Scientist: The surface this nanobody covers is mostly helical, with hydrophobic side chains lying among charged ones. It belongs to a TerB family tellurite resistance protein from a Myxococcales bacterium.

The target sequence is: MTDATQSSGGLTPEVIDVFARGLYHLANVDGIDAREERLIQEFLEETGSDLTLEALKGSAFSPVEAAMVLETSHIRRVFVKAAVAMVRADGVYSDAERHAIGELADAFDMSNAEFGDIEQEAARVSLD

The starting binder is: EVQLVESGGGLVQAGGSLRLSCVASGIILRNSYLAWYRQPPGNERDWVATIISAFTDYADSVKGRFTVSRDNAKNTLYLQMNSLEPEDTATYYCWDNWNAIWGQGTLVTVSS

Colleague: The structures are models, and every verdict on binding is a prediction from them, with nothing measured. Numbering runs sequentially along each chain, without an antibody scheme. Mutated residues are always the binder's, and the residues they touch are the target's.

Scientist: The first step changes N to Y at position 31, I to S at 52, S to E at 53 and N to E at 97. N31 hydrogen-bonds to the G48 backbone, I52 rests on L11 and I75, S53 meets F43 and bonds to E46, and N97 grazes G9 and G10.

Colleague: That is predicted to bind far worse, with no reliable pose. Losing a hydrophobic side chain and putting an acid beside target E46 could both hurt.

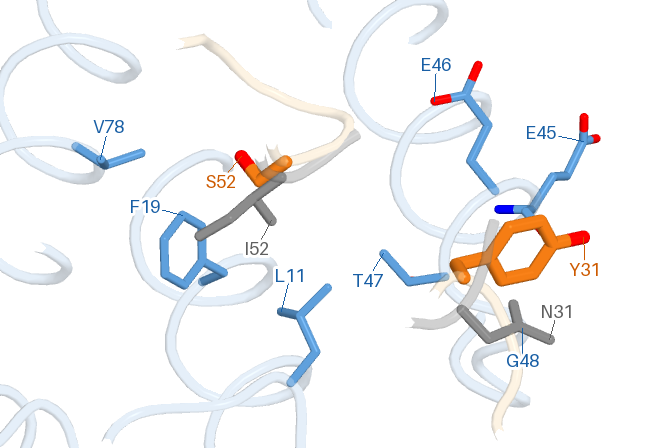
N to Y at 31 and I to S at 52, overlaid on the earlier pose near target L11 and G48, with old side chains gray, new ones orange and target residues blue. Only one of the repeated predictions is pictured each time, with dashes for its possible hydrogen bonds; the text goes by what most predictions agree on, which may be fewer bonds.

Scientist: Back on the starting design, take R to K at position 30, S to A at 32, Y to Q at 33 and D to G at 57. R30 touches E46, S32 brushes L11, and Y33 leans on it. D57 lies against V78 and forms salt bridges with R77 and K81.

Colleague: It is predicted to bind about equally, so the start stays. Q33 touches G10 and L11, while K30, A32 and G57 make little contact. Position 57 loses its salt bridges, but binder D60 pairs with R77, perhaps compensating.

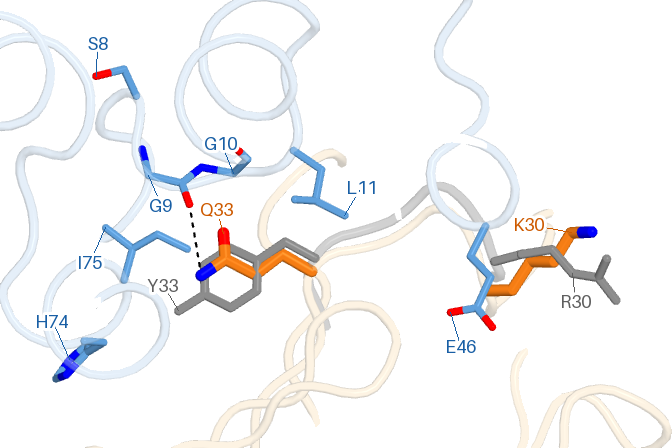
Y to Q at 33 and R to K at 30, with target G10, L11 and E46.

Scientist: What about S to I at position 32, Y to F at 33, I to L at 52 and Y to R at 58? The first three contact L11, and Y58 skims R77.

Colleague: Expect a weaker binder. Its placement is uncertain, though an arginine near target R77 might be repelled.

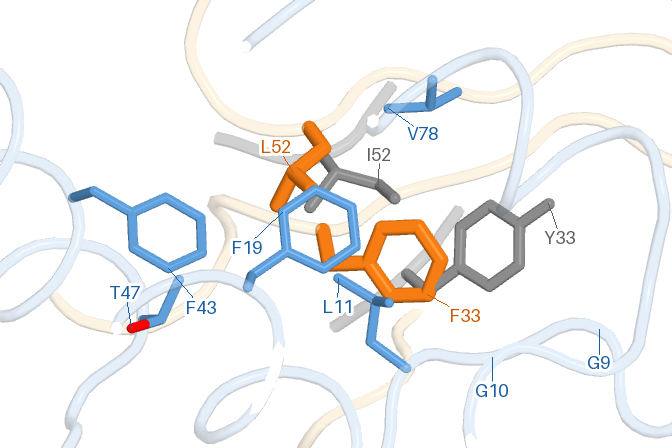
I to L at 52 and Y to F at 33, near target L11, F19 and F43.

Scientist: Now R to Y at position 30, Y to F at 33, T to S at 50 and D to S at 57. These touch E46, L11, V78 and the R77 and K81 pair, respectively.

Colleague: This is predicted to bind worse, and no dependable pose emerges. The serines may cover target V78 less well.

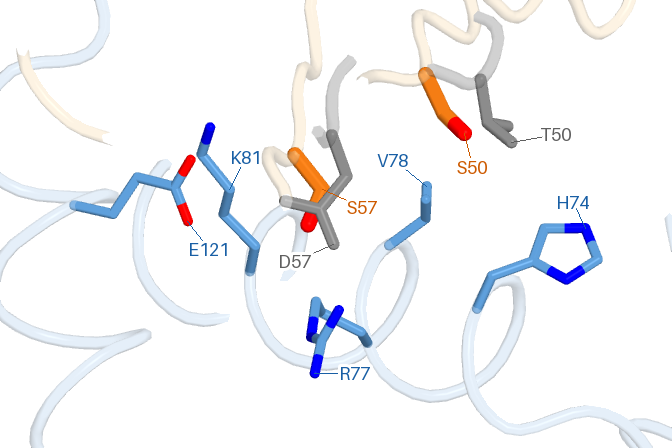
D to S at 57 and T to S at 50, beside target R77, V78 and K81.

Scientist: And R to N at position 30, I to Y at 52 and S to A at 53? R30 and S53 contact E46, and I52 sits against L11 and I75.

Colleague: A much weaker binder is expected. The model cannot place it confidently; tyrosine may be too bulky at 52.

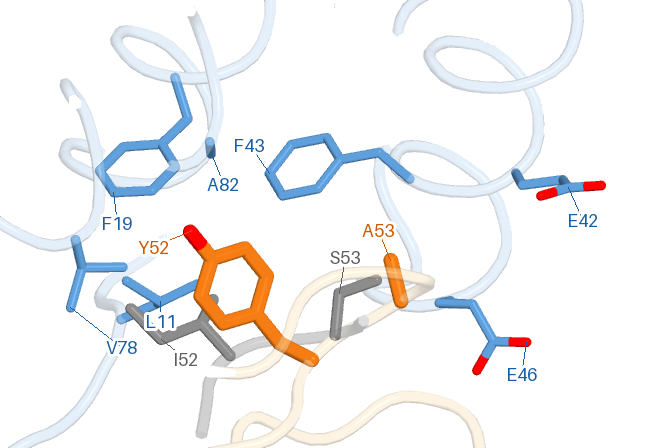
I to Y at 52 and S to A at 53, near target F19, F43 and E46.

Scientist: Consider A to S at position 54 and F to Y at 55. A54 hardly reaches E46, while F55 nestles among L23, F43, A82 and L127.

Colleague: The pair is predicted to bind worse, without a trustworthy pose. Burying a hydroxyl in that hydrophobic pocket is plausibly costly.

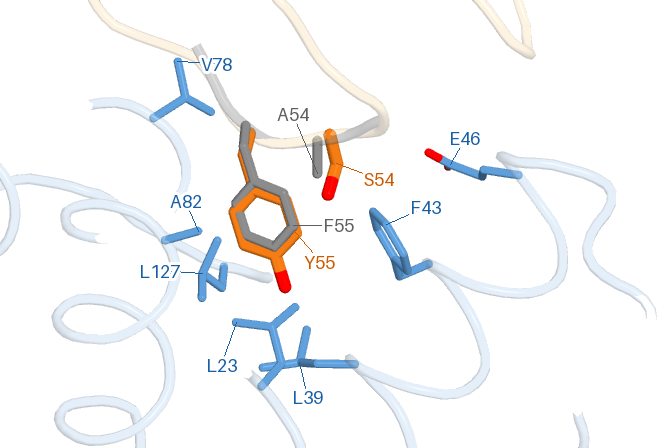
F to Y at 55 and A to S at 54, with target L23, F43, A82 and L127.

Scientist: Next come N to G at position 31 and S to G at 53, whose old residues hydrogen-bond to the G48 backbone and to E46.

Colleague: This is predicted to bind far better and becomes the current lead. The glycines make only faint contact, but the binder shifts. Its I52 trades L11 for F43, R30 bonds to the E45 backbone, and framework N72 bonds to E46. Removing side chains may let the loops settle differently, though neither mutation is isolated.

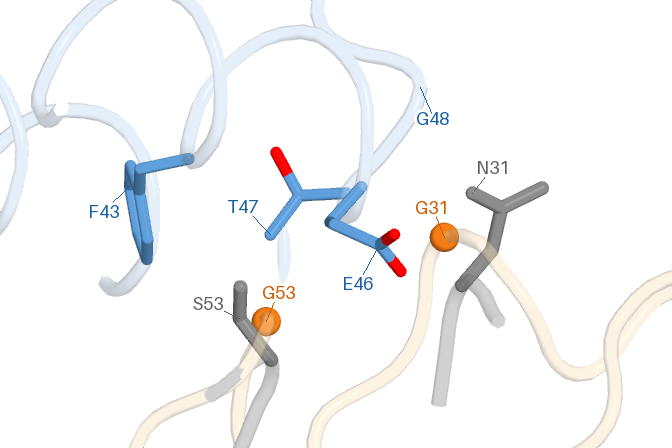
N to G at 31 and S to G at 53, beside target F43, E46, T47 and G48.

Scientist: On that lead, take R to Y at position 30, Y to T at 33, G to D at 53 and D to Q at 57. R30 holds the E45 backbone, Y33 covers V15 and I75, G53 skirts E46, and D57 pairs with R77 and K81.

Colleague: It is expected to be a far weaker binder, with no settled pose. Aspartate at 53 could crowd and repel target E46.

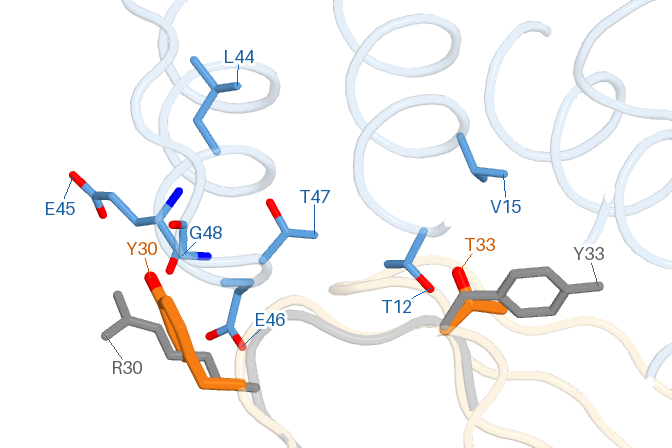
R to Y at 30 and Y to T at 33, overlaid on the earlier pose near target V15, E45 and G48.

Scientist: How about R to N at position 30, G to R at 31 and A to Q at 54? R30 contacts E45 and G48, G31 brushes T12, I16 and T47, and A54 grazes E46.

Colleague: These are predicted to bind better, giving a new lead. N30 bonds to the E46 backbone and touches T47. Q54 bonds to the L39 backbone and lies along E42 and F43, while R31 makes little contact. The two amides probably help by reaching exposed backbone groups.

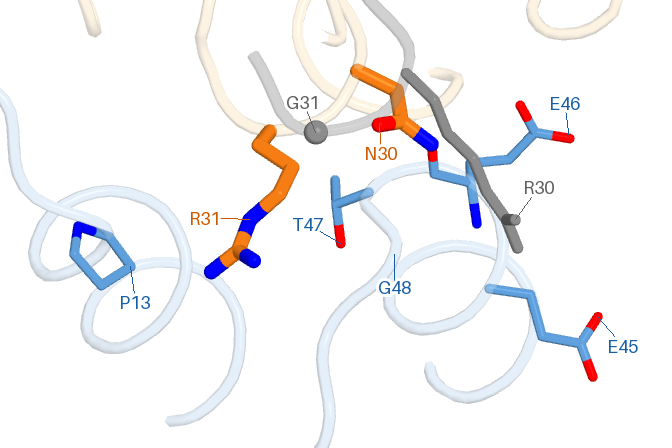
R to N at 30 and G to R at 31, with target P13, E46 and T47.

Scientist: Then I to L at position 52 and T to V at 56? I52 now meets I16, F19, F43 and I75, and the T56 backbone bonds to K81.

Colleague: The prediction is a weaker binder. V56 keeps the backbone bond, and L52 loses I16. That loss or the missing threonine hydroxyl could matter.

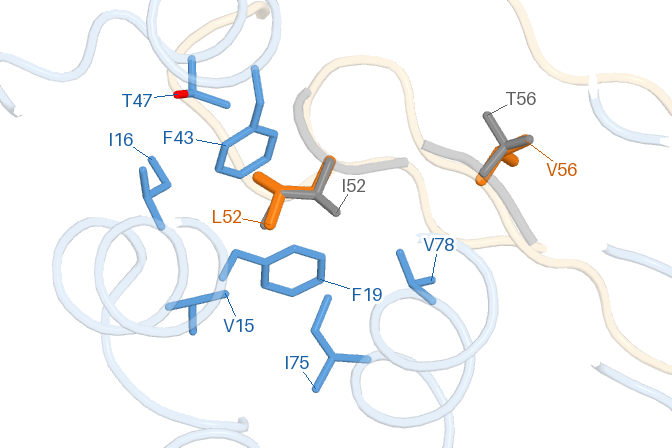
I to L at 52 and T to V at 56, near target I16, F19, F43 and I75.

Scientist: Another step combines Y to T at position 33, I to L at 52, N to E at 97 and W to Y at 98. Y33 touches V15 and I75 and bonds to T72, I52 fills its hydrophobic patch, N97 skims V15, and W98 rests on T12 and P13.

Colleague: This one is expected to be a stronger binder, and all four carry forward. L52 reaches the whole patch, including I16. T33 keeps only I75, E97 grazes T72, and Y98 meets Q6 and P13. Leucine's fit seems to depend on its neighbours, but the contacts don't clearly explain the gain.

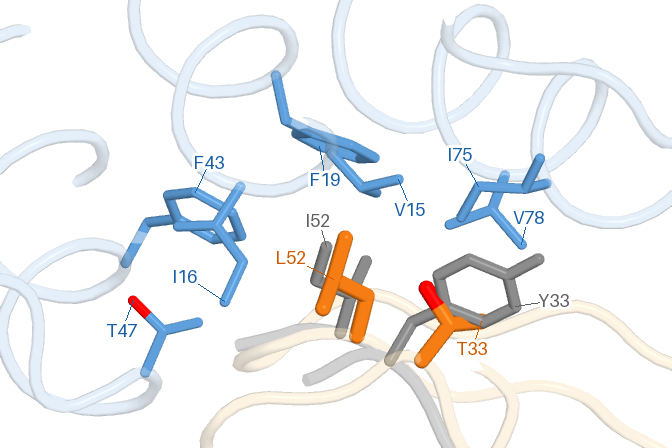
I to L at 52 and Y to T at 33, with target I16, F19, F43 and I75.

Scientist: From there, take I to D at position 27, N to A at 30 and F to L at 55. I27 has no steady contact, N30 holds the E46 backbone, and F55 occupies its pocket, which now includes F19.

Colleague: It is predicted to bind much worse and cannot be placed reliably. Alanine lacks the amide, and leucine may underfill the pocket.

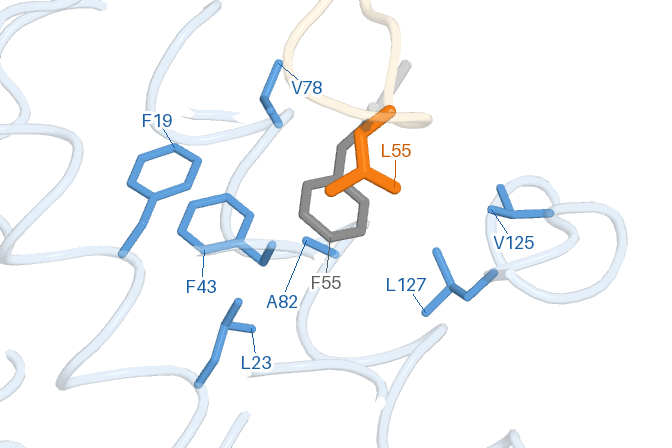
F to L at 55, among target F19, L23, F43, A82 and L127.

Scientist: What of L to K at position 52, D to Y at 57 and Y to V at 98? They contact the hydrophobic patch, R77 and K81, and Q6 and P13, respectively.

Colleague: A far weaker binder is expected, its pose unresolved. Burying lysine's charge among hydrophobic residues is a likely penalty.

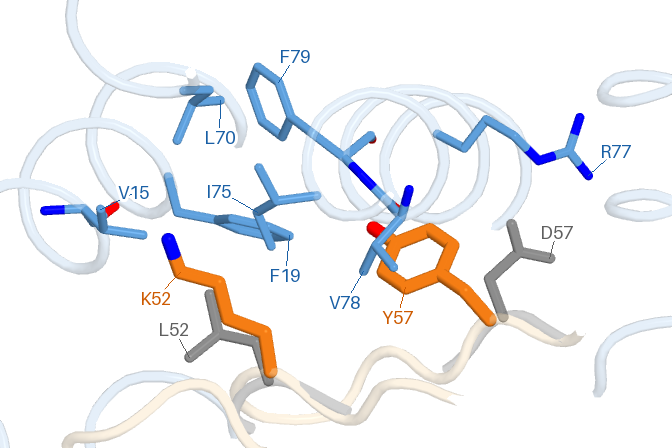
L to K at 52 and D to Y at 57, overlaid on the earlier pose near target F19, I75 and R77.

Scientist: Suppose N to L at position 30, F to M at 55, E to H at 97 and N to L at 99. N30 bonds to E46, F55 fills the pocket, E97 brushes T72, and N99 has no lasting contact.

Colleague: That is predicted to bind far worse, again without a credible pose. Flexible methionine may be a poor substitute for a flat ring.

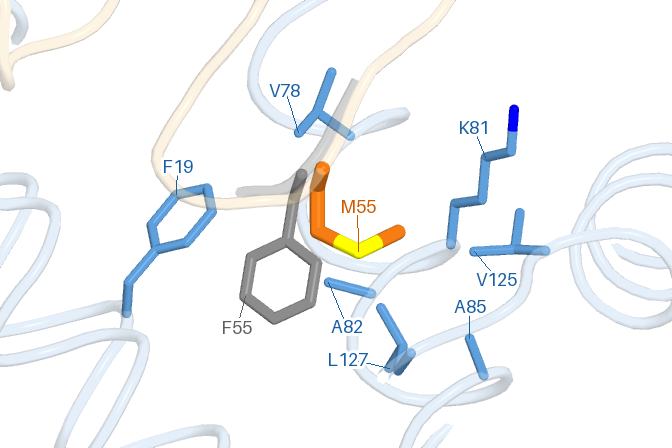
F to M at 55, near target F19, A82 and L127.

Scientist: Now N to R at position 30, S to A at 32, T to L at 33 and Q to P at 54. N30 and Q54 bond to the E46 and L39 backbones, S32 grazes I16, and T33 touches I75.

Colleague: Expect a much weaker binder. The pose moves, and although R30, L33 and P54 still touch the target, both bonds disappear. So does one that binder R31 makes to the L11 backbone in the lead. Those losses probably contribute.

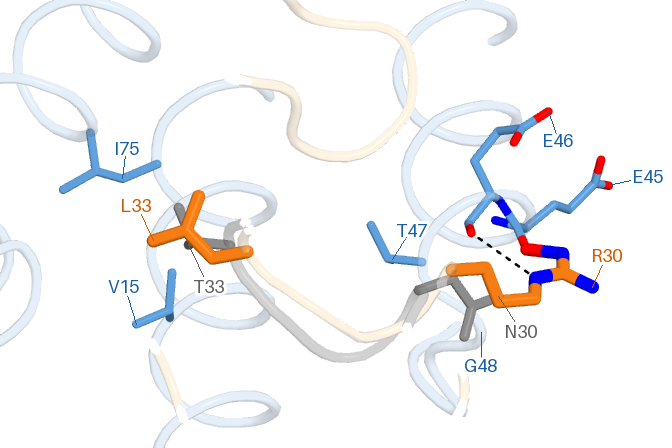
N to R at 30 and T to L at 33, with target E46, T47 and I75.

Scientist: And N to K at position 30, R to H at 31, T to F at 33 and Q to P at 54? The old residues hold the E46 backbone, L11 and P13, I75, and the L39 backbone.

Colleague: This too is predicted to bind far worse. The binder shifts, the backbone bonds from 30, 31 and 54 vanish, and L52 leaves I75, although F33 touches it. Simple contact apparently cannot replace those bonds.

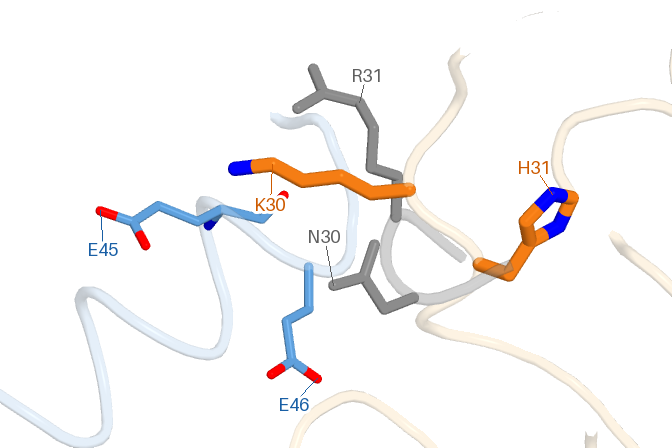
R to H at 31 and N to K at 30, with the old binder overlaid on the new pose beside target E45 and E46.

Scientist: Take I to D at position 28, N to R at 30, G to S at 53 and Q to P at 54. I28 has no steady partner, G53 skirts F43, E46 and T47, and N30 and Q54 make their backbone bonds.

Colleague: It is expected to be a far weaker binder. In a shifted pose, S53 presses on E46, P54 keeps only F43, and the same three bonds go. Proline cannot donate a hydrogen bond, but all three proline variants also replace N30, so the blame is unclear.

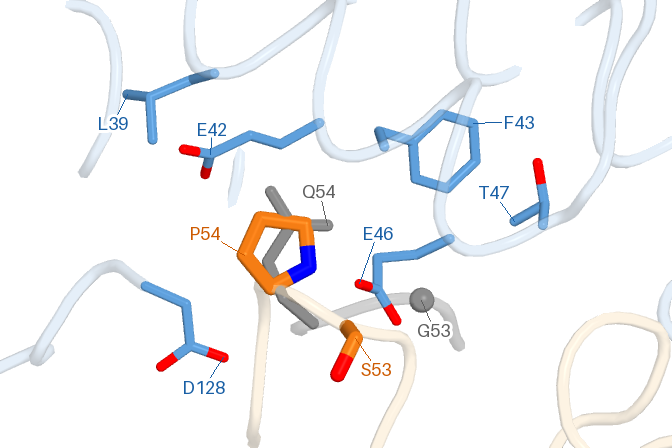
Q to P at 54 and G to S at 53, with target L39, E42, F43 and E46.

Scientist: What about G to A at position 26, Q to N at 54 and D to W at 57? G26 makes no steady contact, Q54 reaches L39, and D57 pairs with R77 and K81.

Colleague: The variant is predicted to bind much worse, with its position in doubt. Asparagine may fall short of L39, and tryptophan adds bulk while removing the charge.

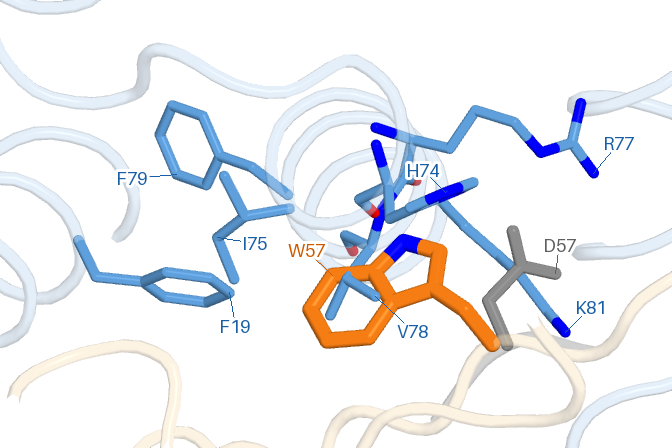
D to W at 57, overlaid on the earlier pose near target R77, V78 and K81.

Scientist: And G to T at position 53 with Q to F at 54? G53 lies lightly by F43 and E46, and Q54 bonds to L39.

Colleague: A far weaker binder is predicted, with no convincing pose. Threonine may crowd the site, and phenylalanine's ring cannot make glutamine's bond.

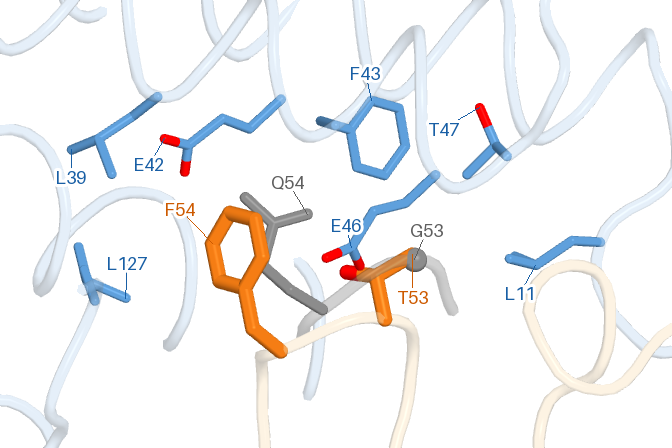
Q to F at 54 and G to T at 53, near target L39, E42, F43 and E46.

Scientist: Which design comes out best, and what does this target want?

Colleague: The lead from step 11, which has a confidently modelled interface and is predicted to bind far better than the start: EVQLVESGGGLVQAGGSLRLSCVASGIILNRSTLAWYRQPPGNERDWVATILGQFTDYADSVKGRFTVSRDNAKNTLYLQMNSLEPEDTATYYCWDEYNAIWGQGTLVTVSS

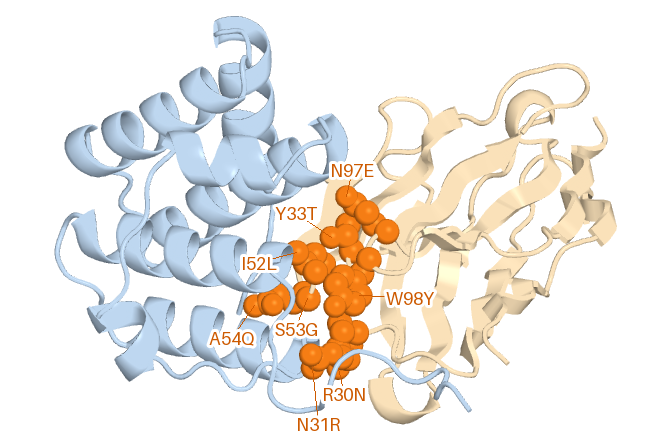
The whole final complex, with the target pale blue, the binder pale orange and side chains that differ from the start as orange spheres.

Colleague: The predictions favor a hydrophobic centre, with binder F55 among target F19, L23, F43, A82 and L127, and leucine or isoleucine at 52 against I16, F19, F43 and I75. Beside it they favor glycine at 53 and hydrogen bonds to the target's backbone from N30, R31 and Q54. Binder D57 complements target R77 and K81, though one variant loses it without predicted cost. They disfavor polar or bulky residues at 52, acids or added bulk at 53, proline at 54 and replacing F55. Because mutations come in groups, each preference remains an inference.